Designing a minibinder for a nucleotidyltransferase domain protein

The target is a nucleotidyltransferase domain-containing protein from a Planctomycetota bacterium.

Target sequence: MDRDRLVEAFRAALAPFSWARFAYLFGSAARGDDRPGSDVDVAVWAAEDPSANDLLTLADALCRAGGRDDVEVVLLSRLGPLFLREVIKDGVLLLERDRDERVVWVARVLSDWYDFEPTHTLWREAFWDAIGRKGARGEAALR

Starting binder, the first template: SKKEKLRSLADEAVKSGSKRAMDRFLYPFMKISKENNIEDFIEFFKELLKNEDFRKLMEEIFEEA

Here is the predicted structure of the unmutated complex.
Amino acid sequence: MDRDRLVEAFRAALAPFSWARFAYLFGSAARGDDRPGSDVDVAVWAAEDPSANDLLTLADALCRAGGRDDVEVVLLSRLGPLFLREVIKDGVLLLERDRDERVVWVARVLSDWYDFEPTHTLWREAFWDAIGRKGARGEAALR
Amino acid sequence: SKKEKLRSLADEAVKSGSKRAMDRFLYPFMKISKENNIEDFIEFFKELLKNEDFRKLMEEIFEEA
Repeated sequence: MDRDRLVEAFRAALAPFSWARFAYLFGSAARGDDRPGSDVDVAVWAAEDPSANDLLTLADALCRAGGRDDVEVVLLSRLGPLFLREVIKDGVLLLERDRDERVVWVARVLSDWYDFEPTHTLWREAFWDAIGRKGARGEAALR
Repeated sequence: SKKEKLRSLADEAVKSGSKRAMDRFLYPFMKISKENNIEDFIEFFKELLKNEDFRKLMEEIFEEA
């Protein structure tokens, strides 16, 4: 099933799950670069966490709709800013029951990203320095 | 302690091998380090980097532009 057909199938399957307020297809499937064995990721917003049974029921419905057994449902409330930015950047909107609800969420994610970004940059640079990616080691300095 | 919680999340990320599990470590790590003093957490981070699987997952996270 190609991506566009998968998206339409998921849109239809999400409709009866009223606890799911908006949802995205994200990850490799959303980018169009999924490979054999890659999971299909659907990220869902709920005002309060659904039960484990509700999550399993949705995952089963999406698997049936997509004709596959590897659909994973994740809650947007459980993702950190890096994955939330990926969802906004690359995700395909599947469901939006209330546009204002989603727009407020997007604004919050972007605001959190701006607060997060300097610390992320600092630790990214610390990581590369620690593993010597830039080549500046003590041995090199001693030359 | 906060470092014990962070180490547990790092161990989970290594066990799963998933970038999503690594993000569950990385976000609270960065938040806690900012709230407490980043320099205090540099040695902690370098200790975690001794694990090759942790380092590879972190490299995947930070390699994306």

All structures and binding effects here come from computation rather than measurement.

Is the design with binder edits F41Y, F62V and E63L predicted to bind less well than the template?

Result: Yes, far less well. In the template, binder F41 touches target W123, E63 touches target W128, and F62 nestles among target H120, W123, R124, F127 and W128. Losing the F62 ring may be costly, but the new design cannot be placed reliably, leaving the cause uncertain.

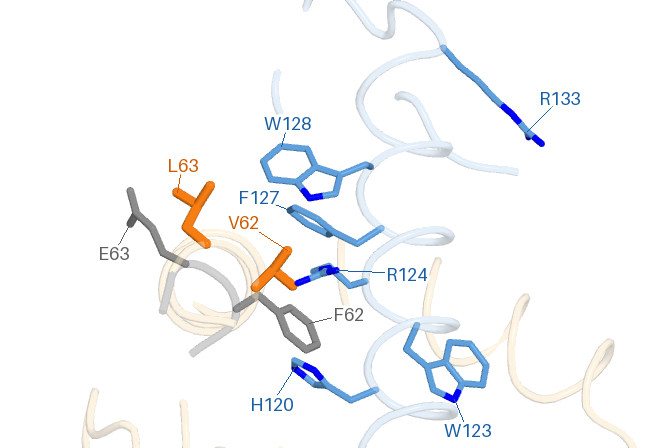
F62V and E63L near target W123, F127 and W128, with old side chains gray, new ones orange and target residues blue. Dashes in these pictures mark polar contacts in a single prediction; the discussion ignores those that don't recur across predictions.

Any predicted binding penalty from R20H with E63N?

Result: Yes, a penalty. Binder H20 hydrogen-bonds to target D41 but lacks arginine's salt bridges to target D41 and E72, perhaps a poor exchange. Binder N63 still touches target W128.

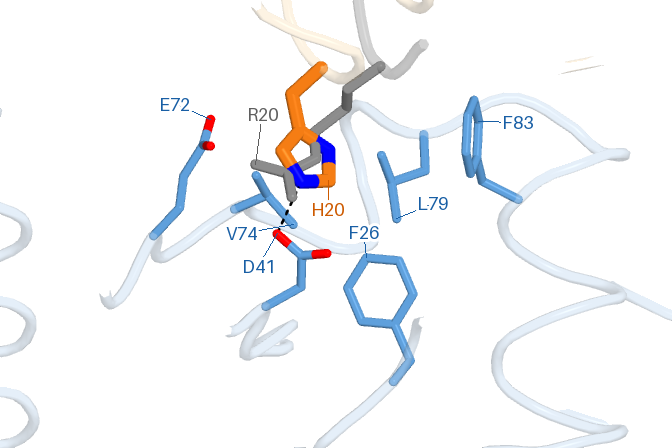
R20H beside target F26, D41, E72 and V74.

Does K19R compromise modelled recognition of the target?

Result: No, recognition is essentially unaffected. Binder R19 stays against target F83 and adds a salt bridge to target E86, without evident benefit. The template stays.

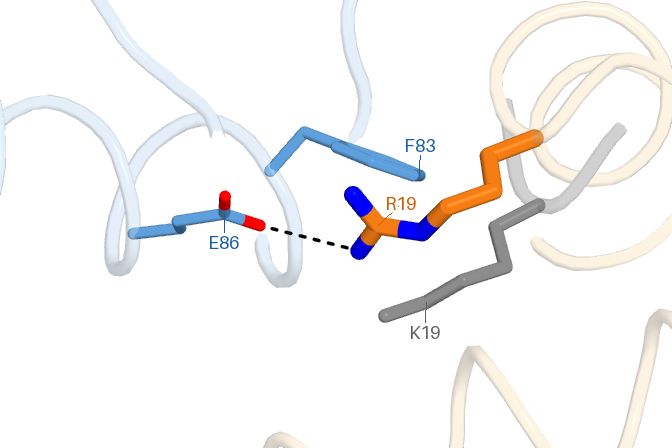
K19R with target F83 and E86.

For predicted binding, does L26E with R55K help, hurt or change nothing?

Result: It hurts greatly, and no dependable bound arrangement emerges. In the template, binder L26 grazes target L82, while R55 meets target F127 and I131. Placing glutamate's charge in oily surroundings is a plausible cause.

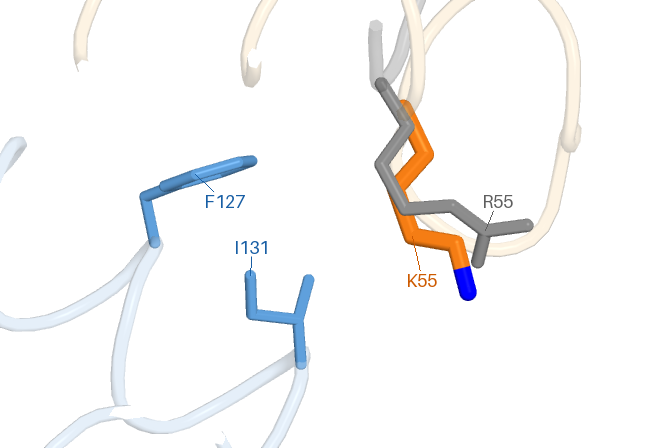
R55K with target F127 and I131.

Is the R55M, M58Q and E59R design expected to bind less well than the template?

Result: Yes, less well. All still touch target F127, but binder position 55 loses target I131 and position 59 loses target W128. Binder R59 also approaches target R133, and their positive charges may repel.

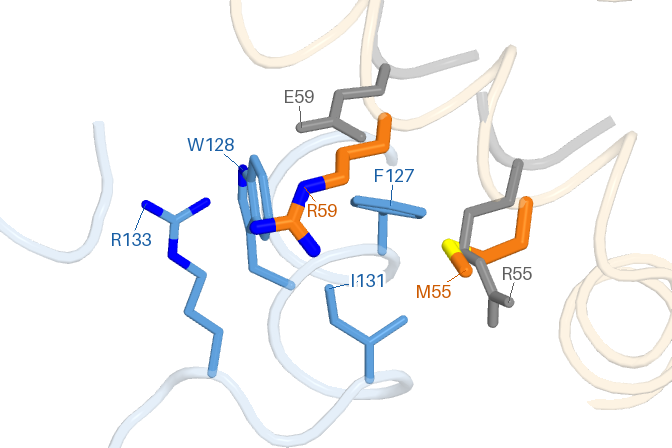
E59R and R55M near target F127, W128, I131 and R133.

Any computed binding penalty from R20Y with F29L?

Result: None; it's a bonus, and this design becomes the template. Binder position 20 trades its salt bridges for a hydrogen bond to target D41 and contact with target F26, E72, V74, L79 and F83. This largely hydrophobic patch may suit tyrosine's broad ring. Binder L29 keeps touching target W123, and neither edit is tested alone.

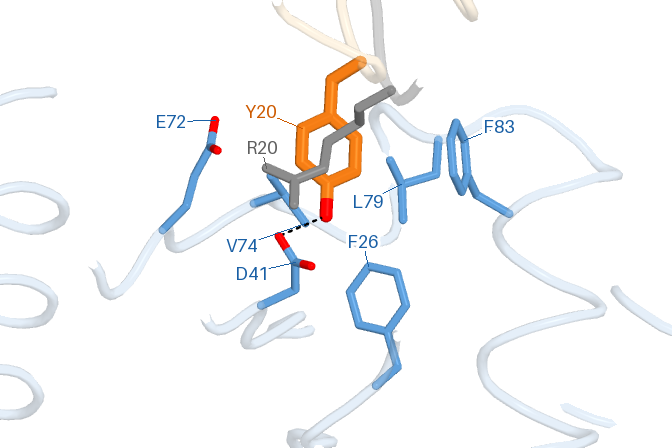
R20Y among target F26, D41, V74, L79 and F83.

Do K2N, I42V and I61Y compromise predicted recognition?

Result: Yes, severely. Binder position 2 has no lasting target contact either way, V42 still meets target W123, and Y61 touches target L82 as well as F83. Elsewhere, binder F62 loses target W123, and K19 loses a salt bridge to target D41. These shifts do not clearly explain so large a drop.

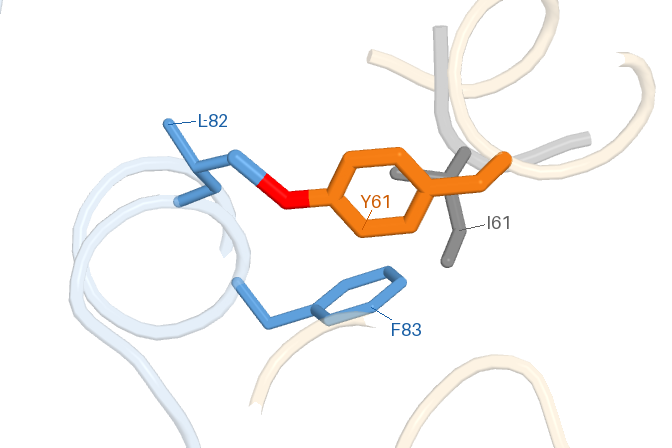
I61Y beside target L82 and F83.

Is the M30S, S33A and A65Q design predicted to bind less well than the template?

Result: No, it is predicted to bind better, and becomes the template. Binder S30 gives up methionine's contact with target H120 but hydrogen-bonds to target T119 and W123, possibly replacing the bond to W123 that binder A33 cannot make. Binder Q65 reaches target L82, whereas alanine only brushed target R31 and D33. The credit cannot be divided.

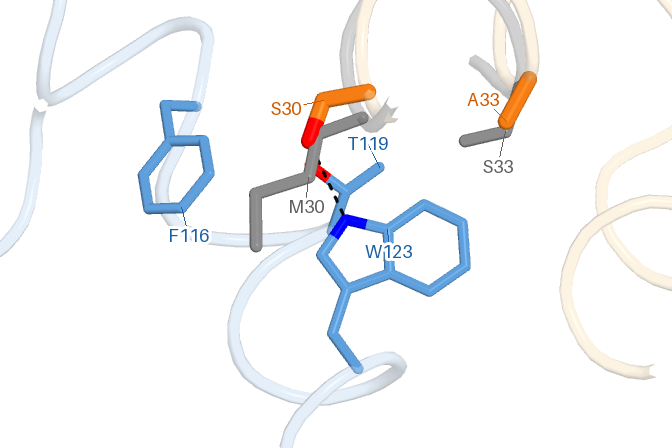
M30S and S33A near target F116, T119 and W123, with the old binder overlaid on the new pose.

Any predicted binding penalty from K19L with M58A?

Result: Yes, a penalty. Binder L19 still meets target F83, and A58 still meets target F127, though alanine probably covers that ring less fully. Binder R24 also loses contact with target R78, L79 and G80.

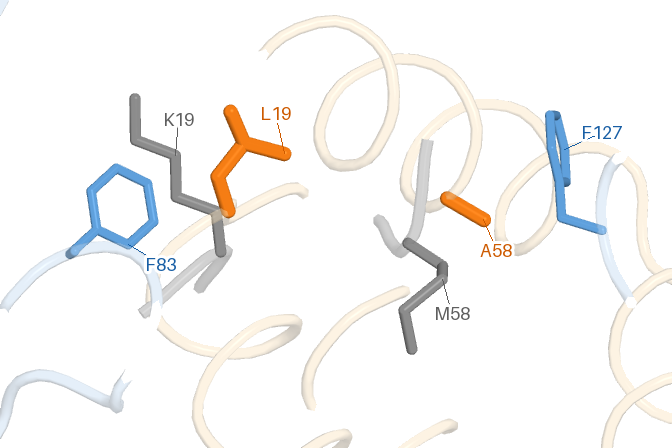
K19L and M58A with target F83 and F127.

Does Q65Y compromise modelled recognition?

Result: No, recognition improves, and the edit joins the template. At the binder's tip, Y65 keeps target L82, adds target F83 and hydrogen-bonds to target E86, while its backbone bonds to target H120 and R124. A ring bearing a hydroxyl seems well matched to hydrophobic residues bordered by an acid.

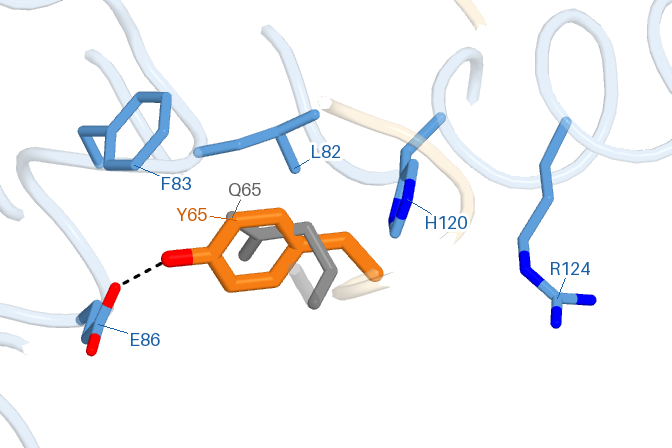
Q65Y among target L82, F83, E86, H120 and R124.

How does L29Y rate for predicted binding: helpful, harmful or neutral?

Result: Neutral, so the template keeps L29. Either side chain rests against target W123, suggesting that a ring offers little extra here.

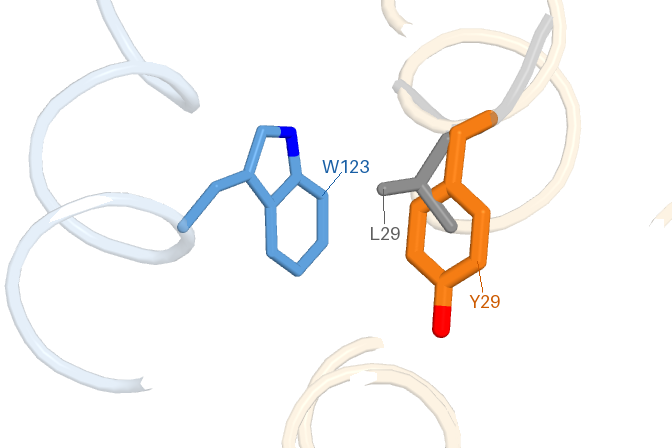
L29Y beside target W123.

Is the K19R and Y20K design expected to bind less well than the template?

Result: Yes, far less well. Binder R19 keeps target F83, while K20 retains target V74, L79 and F83 and forms salt bridges to target D41 and E72. Since K19R alone was neutral earlier, losing tyrosine is the likelier cause, and charge pairing apparently cannot compensate.

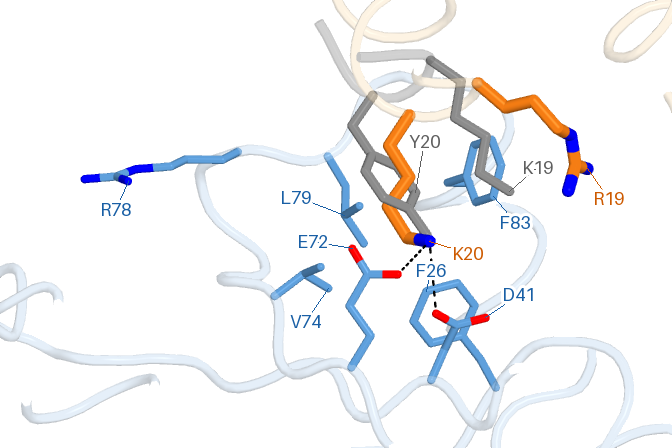
Y20K and K19R near target D41, E72, V74, L79 and F83.

Any computed binding penalty from L29F, S30M and Y65A?

Result: Yes, a large one. Binder F29 still touches target W123, but M30 lacks serine's hydrogen bonds to target T119 and W123, and A65 holds none of tyrosine's contacts. Both losses may contribute.

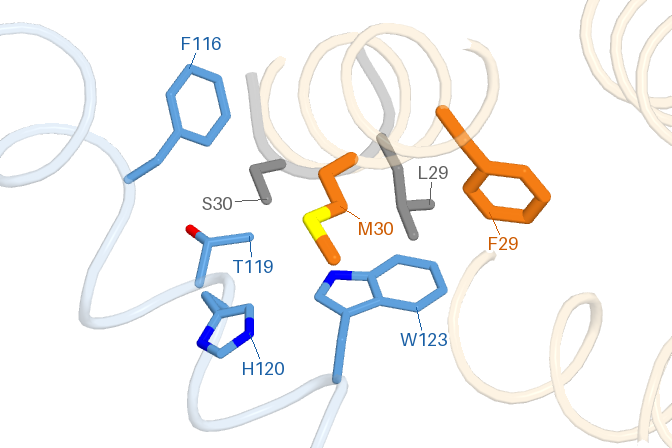
S30M and L29F near target F116, T119, H120 and W123.

Does K46E compromise predicted recognition?

Result: No, recognition is about the same, and the template stays. Binder K46 touches target A126 and pairs with target D129, whereas E46 merely skims A126. That salt bridge appears dispensable.

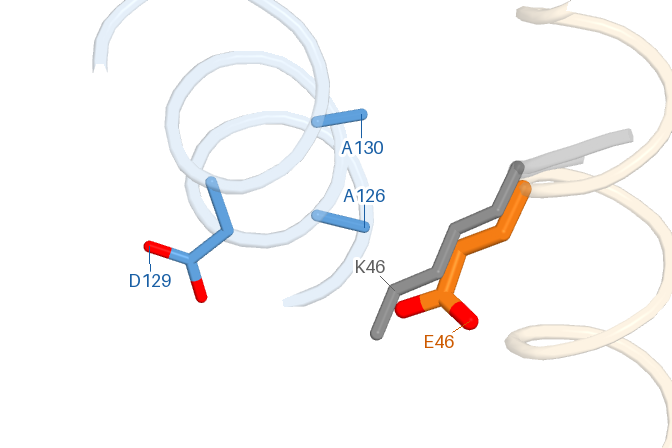
K46E beside target A126, D129 and A130.

Is K19W with Y65H expected to help binding, hurt it or leave it alone?

Result: It hurts greatly. Binder W19 meets target F83 just as lysine does. Binder H65 keeps only target L82, perhaps because its shorter side chain cannot span the distance to target E86.

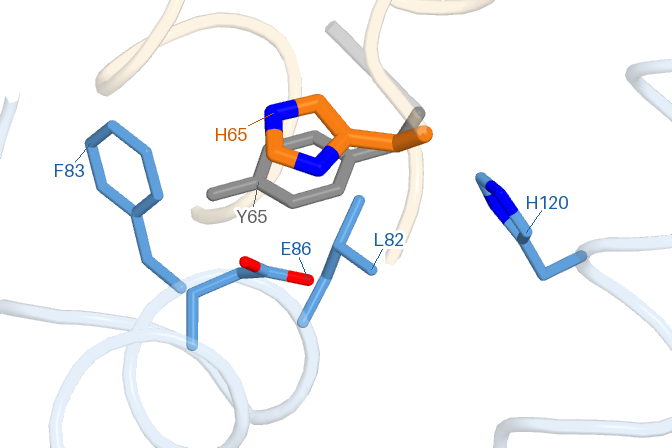
Y65H near target L82, F83, E86 and H120.

Is the Y20N, Y27H and F62I design predicted to bind less well than the template?

Result: Yes, much less well. Binder N20 hydrogen-bonds to the target backbone at R78 and G80 but loses target V74. Binder H27 loses target G80 and D112, and I62 loses target W123. Shrinking these large aromatics together probably sacrifices too much buried surface.

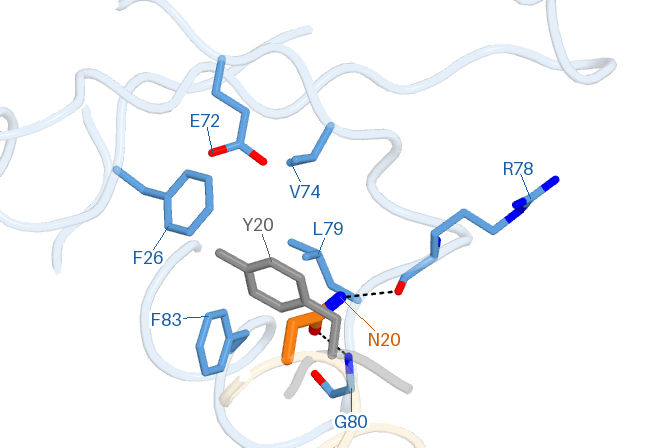
Y20N near target V74, R78, L79, G80 and F83.

Any modelled binding penalty from Y27F with R55K?

Result: None, and no bonus either, so the template stays. Binder F27 keeps target G80, P81 and D112 and adds L84, suggesting that the hydroxyl is unnecessary. Binder K55 preserves the contact with target I131.

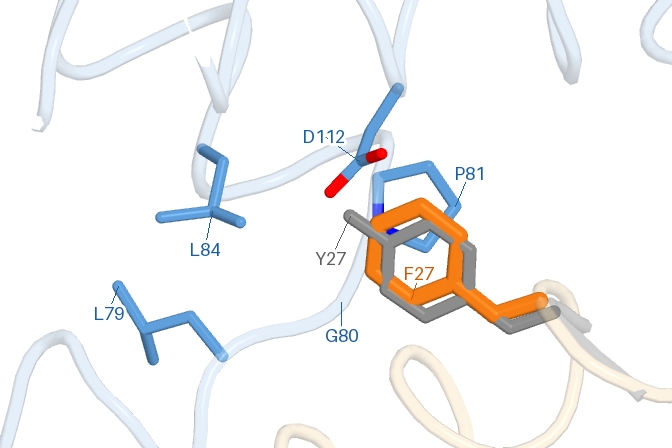
Y27F among target G80, P81, L84 and D112.

Do Y27V and A33S compromise predicted recognition?

Result: Yes, severely. Binder V27 touches target P81 but no longer G80 or D112, while binder S33 meets target W123 as alanine does. The missing ring is the likelier cause, though the edits are not separated.

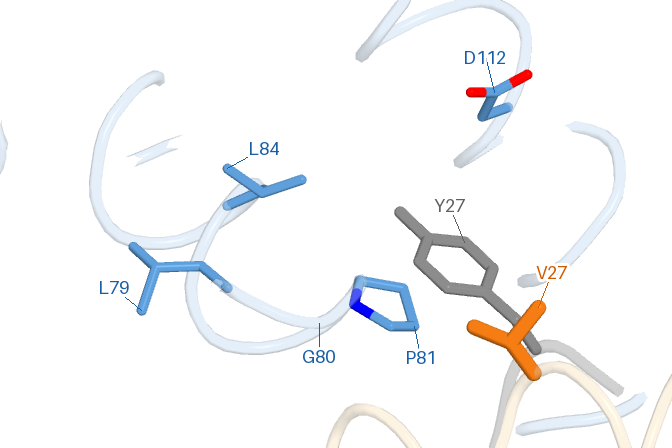
Y27V near target G80, P81 and D112.

The best design overall carries R20Y, F29L, M30S, S33A and A65Y, and is predicted to bind far better than the start, with a confidently modelled interface.

Final sequence: SKKEKLRSLADEAVKSGSKYAMDRFLYPLSKIAKENNIEDFIEFFKELLKNEDFRKLMEEIFEEY

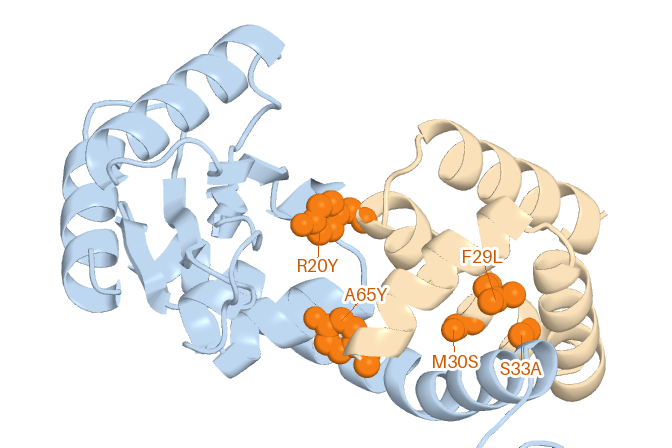
The final complex, with the target pale blue, the binder pale orange and side chains that differ from the start as orange spheres.

What does this target want from a binder? The predictions favor large aromatic side chains around target L79 to F83: tyrosine at binder position 20, tyrosine or phenylalanine at 27, and tyrosine at 65, the only gain traced to a single edit. Binder D23 and R24, never edited, hydrogen-bond to the target backbone nearby. Along the target helix bearing W123 and F127, the favored design pairs a small hydrogen-bonding S30 with a hydrophobic face that includes binder L29, A33, F45, M58 and F62.

The predictions tolerate binder K19R, L29Y and K46E, and show no reward for the added salt bridges. They argue against shrinking the key aromatics, or placing an acid at binder position 26 or a positive charge near target R133, although each of these warnings comes from designs with several edits.